# Redesigning a minibinder against ribosomal protein bL21

The binder in this study covered a patch of β-strands and adjoining loops on bL21, a protein of the bacterial large ribosomal subunit. The patch mixes nonpolar isoleucine, leucine and valine side chains with glutamines and charged residues.

Target sequence: MSENQQAIIRTGGRQFRVSTGSVLRVEKLPVEAGATVNFDVLLVGQGDTVKIGKPLVDGAKVEAKVVSHGRGPKLIVYKFRKRTNYRKKQGHRQAYTEVKITSITG

Starting binder, a helical miniprotein of 87 residues: QSKAELLREAIEEQIEEGNVELLKNMLEFIINQSKYSKNKRLVIELIEGAMEARDAYEVEFEEDVEELFARLQEIYDEHKALVAAEQ

The two are predicted to dock like this:
């Protein structure tokens, strides 16, 4: 079932190629760990069947279980303008949700 | 509209928009599909769509994208040879 099934999903303004069992970090989702979520599907393939979205594949579903939430490493965003009167050092940690893909239907 | 036409249009859109991330994902999708599909003609069709989209533009792609297209060409040649041998 799952080994030859793949999809490209879209979430948080990014796109990911996934199979059942994939674990990935996506932009933070407003759901609790252990919850089930679904993602929009751009492409889905299984064996000899391929569906291509316009932009989404109608009827396709990629289901995932939320594993955890976290924040990435602190990224230092450094704006440097020696002559124009300011220099800012900004710390930014990207909030993420870790999910495990549990099924791809399409 | 054929799967090749649909895929070509989708890839063209990503080239025009500069969405390298999605472009790479689409090319990798095709490569992966080729590993599991028993339908060699479907794989050929998908690759033709991708190659037509690339050929529509005079664009210098990043090395990793160029490598993905090169891999598609290898798969294409292999599948064309397999289909020819079946005739």
């Amino acid at each position: 079932m799952s080994e030859n099934q793949q999809a490209i999903i879209r979430t948080g303004g990014r796109q990911f190629r996934v199979s059942t069992g994939s674990v990935l970090r996506v932009e933070k989702l407003p759901v609790e760990a252990g919850a089930t979520v679904n993602f929009d599907v751009l492409l889905v393939g299984q064996g000899d069947t391929v569906k291509i979205g316009k932009p989404l594949v109608d009827g396709a579903k990629v289901e995932a279980k939320v594993v955890s939430h976290g924040r990435g490493p602190k990224l230092i965003v450094y704006k440097f303008r020696k002559r124009t009167n300011y220099r800012k050092k900004q710390g930014h940690r990207q909030a993420y949700t870790e999910v495990k893909i549990t099924s791809i239907t399409g | 509209q054929s799967k090749a036409e649909l895929l070509r249009e989708a890839i063209e859109e990503q080239i025009e928009e500069g969405n390298v991330e999605l472009l790479k994902n689409m090319l990798e999708f095709i490569i992966n599909q080729s590993k599991y599909s028993k339908n060699k003609r479907l794989v050929i069709e998908l690759i033709e769509g991708a190659m037509e989209a690339r050929d529509a533009y005079e664009v210098e792609f990043e090395e990793d994208v160029e490598e993905l297209f090169a891999r598609l060409q290898e798969i294409y040649d292999e599948h064309k040879a397999l289909v020819a041998a079946e005739q």

All structures and binding effects described here were predicted by computation, not measured.

In the starting model, the binder's second helix lay across target Gln6, Ile8, Gln15, Arg17 and the strand running from Leu42 through Gly45. Its first helix reached target Val50, Ile52 and Lys54, while the loop after the second helix and the start of the third met target Asp48. Every change was made to the binder, and each step was built on and compared with the best design so far.

## Step 1: Asn19→Ser

Asn19, in the loop before the second helix, formed a hydrogen bond with target Gln15. With serine there, predicted affinity fell, and the change was dropped. Ser19 made no lasting contact with the target, probably because its shorter side chain could not span the gap.

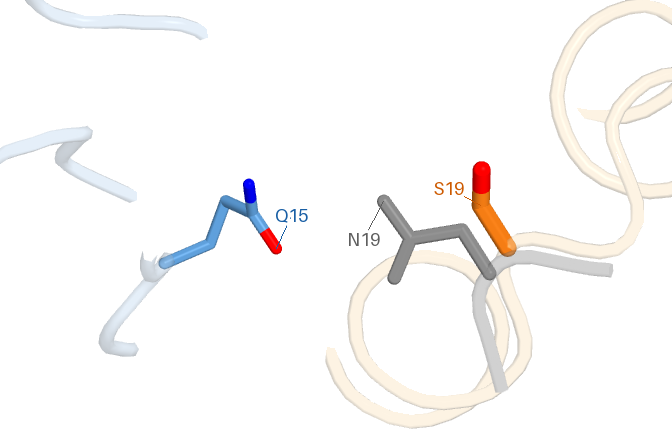
Asn19→Ser beside target Gln15, with the old side chain in gray, the new one in orange and target residues in blue. Only one of the repeated predictions is pictured each time, with dashes for its possible hydrogen bonds; only those that persist from model to model count as bonds in the text.

## Step 2: Asn25→Gln

Asn25, on the second helix, rested against target Ile8 and hydrogen-bonded to the backbone of target Gln15. Lengthening it to glutamine left predicted binding about the same, so asparagine stayed. Gln25 only grazed target Ile8, Gln15 and Arg17, which suggests that the original hydrogen bond contributed little.

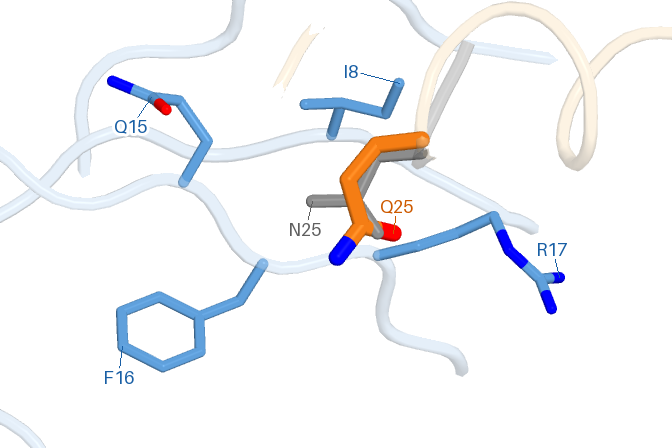
Asn25→Gln with target Ile8, Gln15, Phe16 and Arg17.

## Step 3: Asn19→Ser + Phe29→Tyr + Asn32→Tyr + Leu46→Met

Phe29, midway along the second helix, sat among target Gln6, Ile8, Leu43, Val44, Gly45 and Val50. Asn19 and Asn32 hydrogen-bonded to target Gln15 and Gln6, respectively, and Leu46 on the third helix brushed target Val50 and Ile52.

The variant scored far below the starting design and was discarded. It could not be placed reliably on the target. Crowding by the tyrosines is plausible, but the four changes could not be separated.

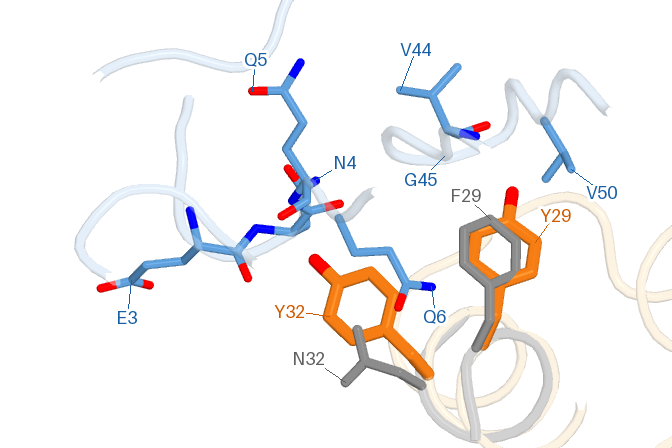
Phe29→Tyr and Asn32→Tyr, laid onto the earlier design's pose, near target Gln6, Val44, Gly45 and Val50.

## Step 4: Asn25→Leu

Leucine, similar in size but nonpolar, replaced the asparagine that touched target Ile8 and the Gln15 backbone. Predicted affinity rose, and this became the best design so far.

Leu25 lay against target Gln15 and Phe16. Binder Tyr36 and Leu46 gained contacts with target Glu3 and Val50, while binder Asn19 lost its hydrogen bond and binder Glu28 its salt bridge to target Arg17. Nonpolar packing apparently outweighed these losses, perhaps because leucine sheds water more readily than an amide does.

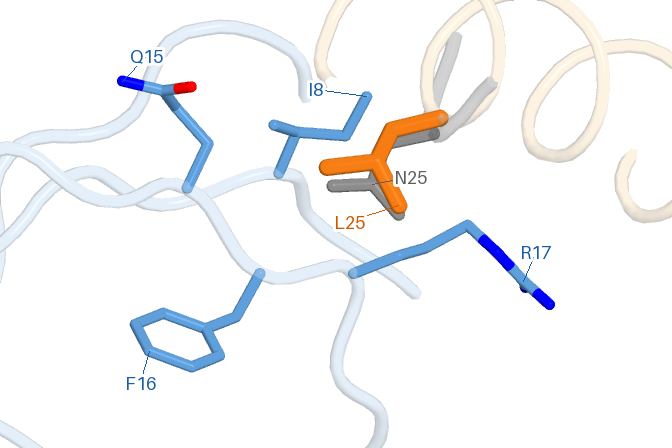
Asn25→Leu with target Ile8, Gln15, Phe16 and Arg17.

## Step 5: Leu25→Tyr

The new leucine, lying against target Gln15 and Phe16, was exchanged for tyrosine. Predicted binding was much weaker, and leucine was retained.

Tyr25 reached target Ile8 and Arg17 as well, and the Glu28 salt bridge returned, but binder Lys3 lost its hydrogen bond to target Val50 and binder Leu46 its contact there. The bulky ring may have shifted the binder, gaining local contact at the expense of overall fit.

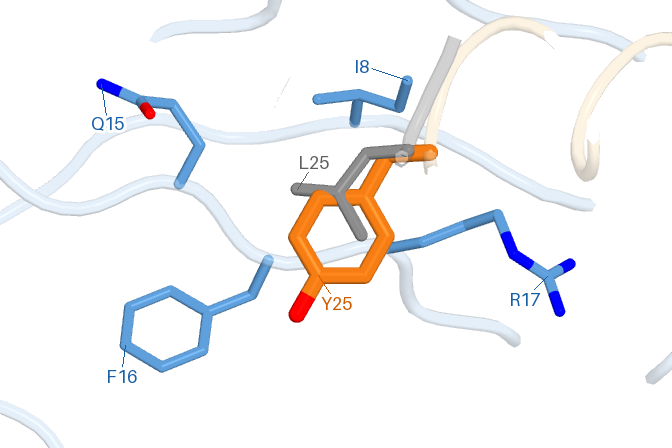
Leu25→Tyr with target Ile8, Gln15, Phe16 and Arg17.

## Step 6: Phe29→Tyr

This change added a single hydroxyl to the ring nestled among target Ile8, Leu43, Val50 and their neighbours. By the model, the variant was far less likely to bind, and it was rejected. No dependable binding arrangement emerged. The largely nonpolar site probably offered the hydroxyl neither room nor a hydrogen-bonding partner.

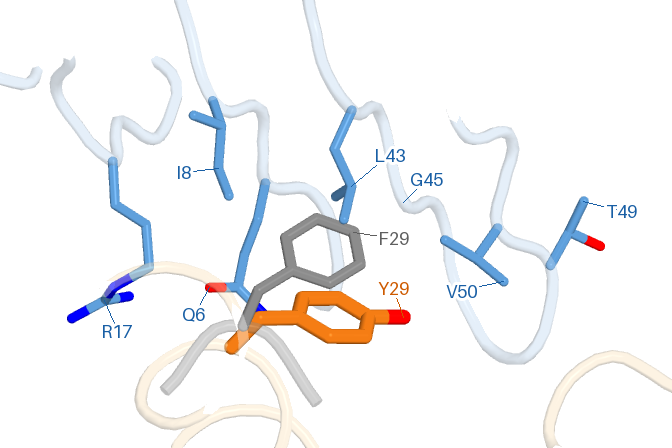
Phe29→Tyr with target Gln6, Ile8, Leu43, Gly45 and Val50.

## Step 7: Leu7→Ile + Phe29→Trp + Tyr36→Asn + Leu42→Gln

Binder Leu7, Tyr36 and Leu42, one on each helix, touched target Ile52, Glu3 and Asp48, respectively, while Phe29 occupied its nonpolar site. Predicted affinity fell sharply, and none of the changes was kept. The model found no convincing position for the binder. Tryptophan may have been too large, although the other changes could also have contributed.

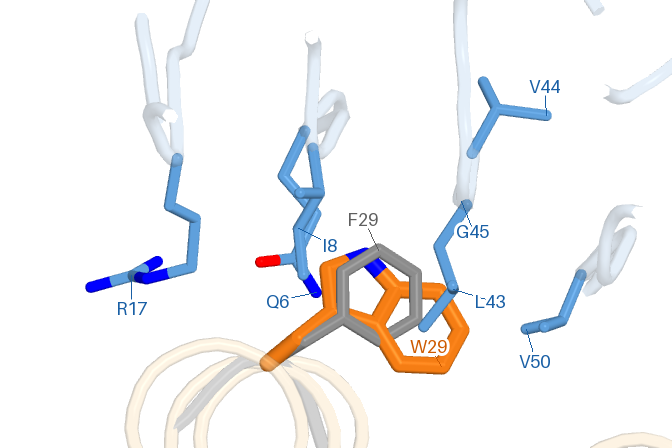
Phe29→Trp, laid onto the earlier design's pose, among target Gln6, Ile8, Leu43 and Val50.

## Step 8: Glu62→Ser

Glu62 lay in a binder loop and had no persistent contact with the target. The serine variant scored above the best design so far and took its place. Ser62 made no steady contact either, so the interface does not explain the gain. An effect on loop conformation or overall charge is possible.

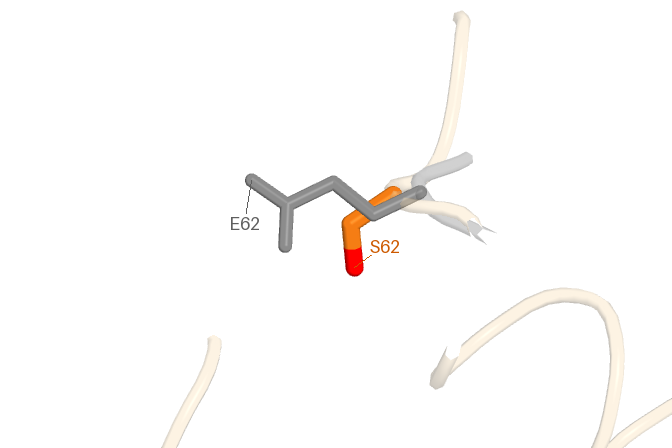
Glu62→Ser, with no target residue close enough to be drawn.

## Step 9: Lys3→Tyr + Leu6→Phe + Glu28→Ala + Phe29→Glu

On the first helix, Lys3 hydrogen-bonded to the backbone of target Val50, and Leu6 touched target Ile52 and Lys54. On the second, Glu28 leaned on target Arg17, and Phe29 filled the site beside target Ile8 and Leu43.

The combination was predicted to weaken binding greatly and was dropped. Its placement on the target was uncertain. Burying a carboxylate at position 29 would be costly, making that change a likely but unproven cause.

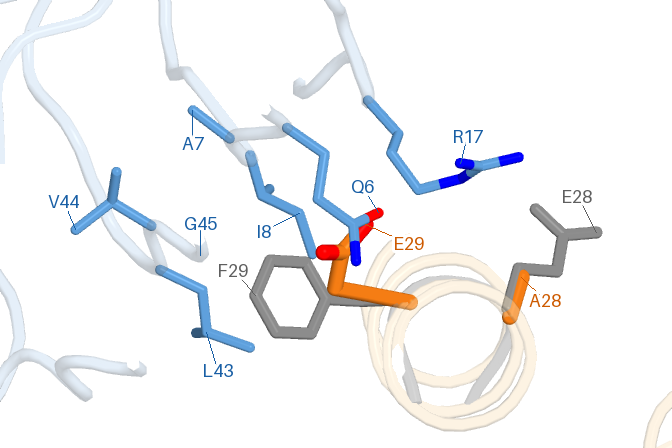
Phe29→Glu and Glu28→Ala, laid onto the earlier design's pose, near target Gln6, Ile8, Arg17 and Leu43.

## Step 10: Leu42→Tyr

Binder Leu42, on the third helix, rested against target Asp48. The tyrosine variant scored below the best design so far, so leucine stayed.

Tyr42 touched target Asp48 and Thr49 and hydrogen-bonded to the latter's backbone. However, binder Leu6 lost contact with target Lys54, binder Phe29 with target Gly45, and binder Gln33 traded its bond to target Gln6 for one to Thr49. Accommodating the ring seemingly disturbed more useful interactions.

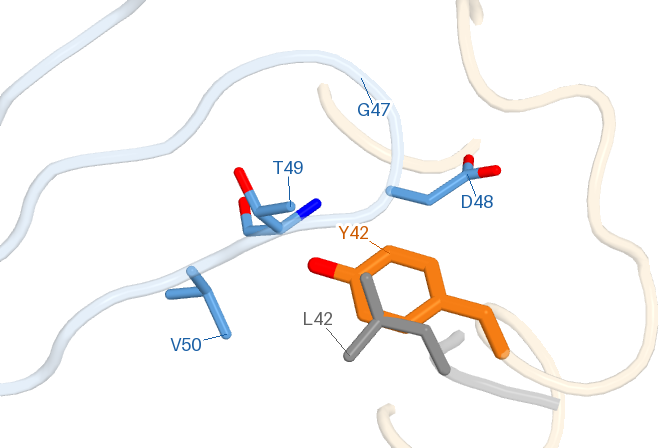
Leu42→Tyr with target Gly47, Asp48, Thr49 and Val50.

## Step 11: Asn32→Glu

Asn32, on the second helix, lay against target Gln6 and hydrogen-bonded to it. Predicted affinity was essentially unchanged with glutamate, which was not adopted. Glu32 kept the contact without the hydrogen bond, suggesting that this bond was dispensable.

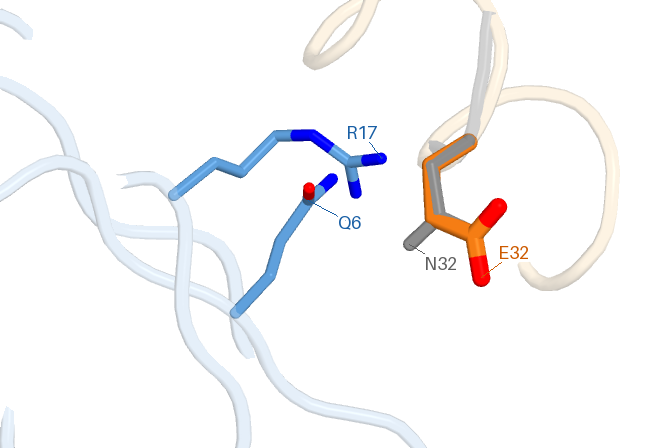
Asn32→Glu with target Gln6 and Arg17.

## Step 12: Leu25→Val + Met26→Trp + Asn32→Lys + Asn39→Arg

Along the second helix, Leu25 touched target Gln15 and Phe16, Met26 touched target Leu43, and Asn32 bonded to target Gln6. In the following loop, the Asn39 backbone bonded to target Asp48. Predicted binding was far weaker, and the set was discarded.

Val25 shifted to target Ile8 and Arg17, while Trp26 spread over target Ile8, Leu42 and Leu43 and bonded to Gln15. Lys32 touched target Gln6 without bonding, and Arg39 added a bond to the target Asp48 backbone. Binder Leu22, Glu28 and Phe29 lost contact with target Leu42, Arg17 and Gly45, respectively. The helix may have been seated less well, though no single change could be blamed.

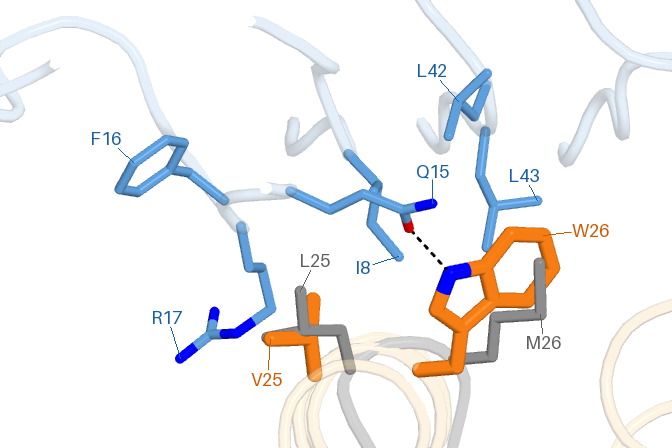
Leu25→Val and Met26→Trp with target Ile8, Gln15, Phe16, Arg17, Leu42 and Leu43.

## Step 13: Lys3→Ala + Leu6→Gln + Gln33→Phe + Lys38→Arg

Gln33, a helical turn beyond Phe29, touched target Val50 and hydrogen-bonded to target Gln6 and the Gly47 backbone. Lys3 bonded to target Val50, Leu6 met target Ile52 and Lys54, and the backbone of loop residue Lys38 bonded to target Asp48. Together the changes were predicted to strengthen binding, and all four were carried forward.

Phe33 lay across target Asp48, Thr49 and Val50. Binder Gln6 and Arg38 preserved their predecessors' contacts, whereas Ala3 scarcely reached the target. Binder Tyr36 gained target Gly47, but the Asn39 backbone bond and the packing of binder Leu42 and Leu46 were lost. The new ring may have covered this stretch better than glutamine had, although its contribution was not isolated.

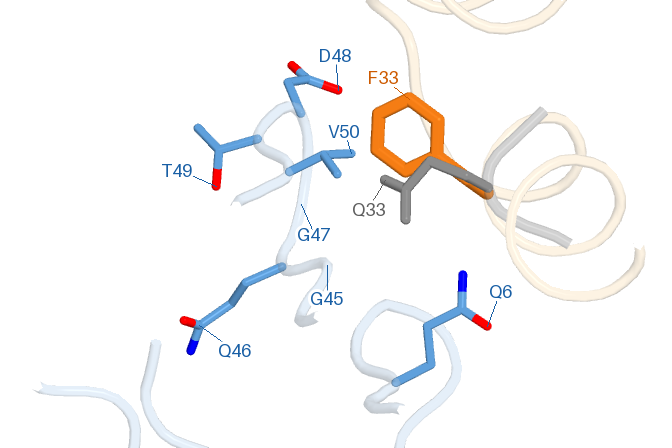
Gln33→Phe with target Gln6, Gly47, Asp48, Thr49 and Val50.

## Step 14: Leu22→Asn + Leu25→Tyr + Asn32→His + Ser37→Tyr

Leu22, early in the second helix, touched target Gln15 and Leu42, and Leu25 now met target Ile8, Gln15 and Phe16. Asn32 and loop residue Ser37 hydrogen-bonded to target Gln6 and Asp48, respectively.

The variant scored far below the best design so far and was set aside. It had no well-defined position on the target. Tyr25 had been unfavorable alone, and losing the Leu22 packing or the Ser37 bond may have added to the cost.

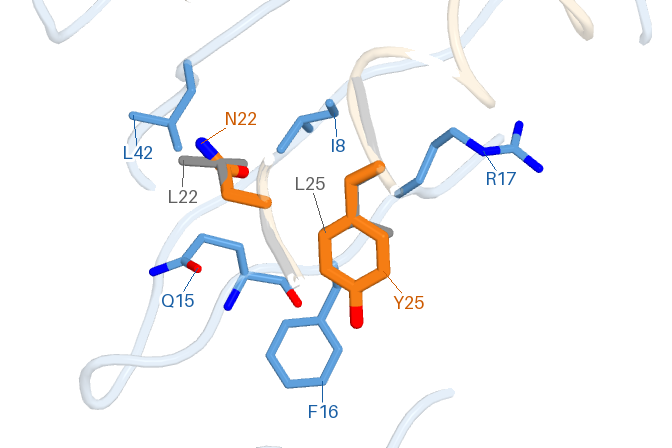
Leu25→Tyr and Leu22→Asn, laid onto the earlier design's pose, near target Ile8, Gln15, Phe16 and Leu42.

## Step 15: Ala3→Glu

Ala3, near the start of the first helix, only skimmed target Val50 and Ile52. Predicted affinity held steady with glutamate, and alanine remained. Glu3 of the binder reached target Ile52, but a contact at this edge of the interface apparently added little.

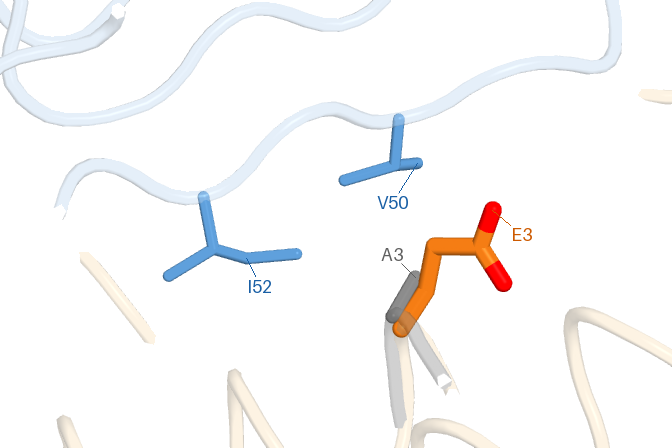
Ala3→Glu with target Val50 and Ile52.

## Step 16: Leu25→Lys + Phe29→Asp + Phe33→Ile + Tyr36→Leu

These residues formed one face of the second helix. Leu25 and Phe29 flanked target Ile8, Phe33 covered target Asp48 through Val50, and Tyr36 touched target Asn4 and Gly47.

The model judged the variant much less likely to bind, and it was rejected. No trustworthy complex was obtained. Placing two charges on a nonpolar face while removing its aromatic rings probably undermined the packing.

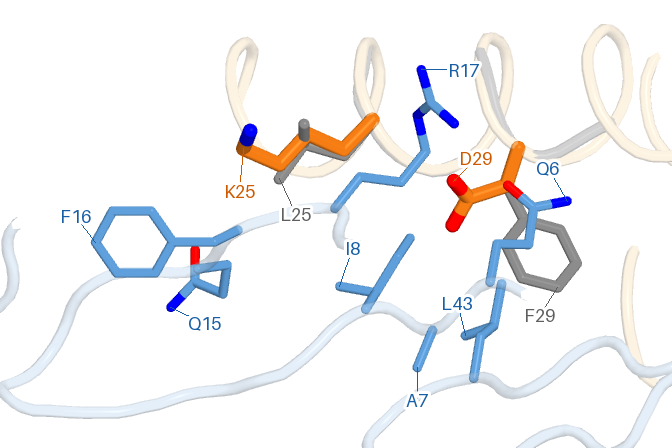
Phe29→Asp and Leu25→Lys, laid onto the earlier design's pose, near target Gln6, Ile8, Gln15 and Leu43.

## Step 17: Asn32→Glu

Asn32 still touched and hydrogen-bonded to target Gln6, now with Phe33 as its neighbour in the binder. Glutamate again scored about level and was not kept. As in step 11, the contact survived without the bond, so the tolerance seemed to hold in both backgrounds.

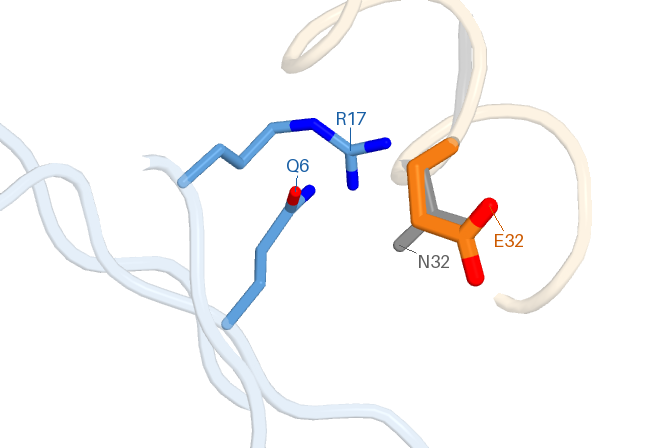
Asn32→Glu beside target Gln6 and Arg17.

## Step 18: Ala3→Ser

Serine added a hydroxyl to the alanine that lightly touched target Val50 and Ile52. Predicted binding was much the same, and alanine stayed. Ser3 restored the hydrogen bond to the target Val50 backbone once made by Lys3. That bond probably did little more than replace one to water.

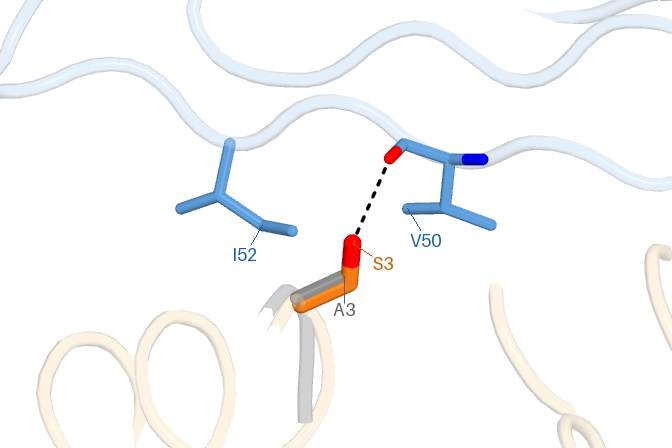
Ala3→Ser with target Val50 and Ile52.

## The resulting design

The best design overall came from step 13 and carried Lys3→Ala + Leu6→Gln + Asn25→Leu + Gln33→Phe + Lys38→Arg + Glu62→Ser. It scored far above the starting design, and its interface was predicted with confidence.

Final binder sequence: QSAAEQLREAIEEQIEEGNVELLKLMLEFIINFSKYSRNKRLVIELIEGAMEARDAYEVEFSEDVEELFARLQEIYDEHKALVAAEQ

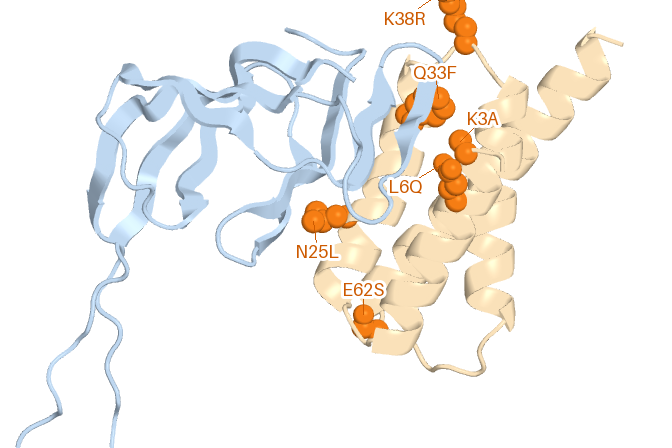
The whole final complex, with the target in pale blue, the binder in pale orange and side chains that differ from the start as orange spheres.

## What this target wants from a binder

The predictions favored a helix presenting a nonpolar face to the target's strands. At its centre was Phe29, set among target Gln6, Ile8, Leu43, Val44, Gly45 and Val50. Position 25 did best with a medium-sized nonpolar side chain, leucine outscoring asparagine and tyrosine. Binder Leu22 and Met26 extended this face over target Leu42 and Leu43. Phe33 covered target Asp48 through Val50, although its support came only from a combined change.

Around this core, the favored design met target Ile52 with binder Gln6 and Leu7, target Asn4 and Gly47 with Tyr36, and target Asp48 with hydrogen bonds from Ser37 and the Arg38 backbone. Binder position 3 accepted alanine, serine or glutamate, and position 32 asparagine or glutamate.

The predictions argued against tyrosine at binder positions 25, 29 and 42. Every variant lacking Phe29 fared far worse, though only tyrosine was tested there alone. Extra contacts or hydrogen bonds did not by themselves raise predicted affinity, and larger side chains are best avoided where they would disturb the packing already in place.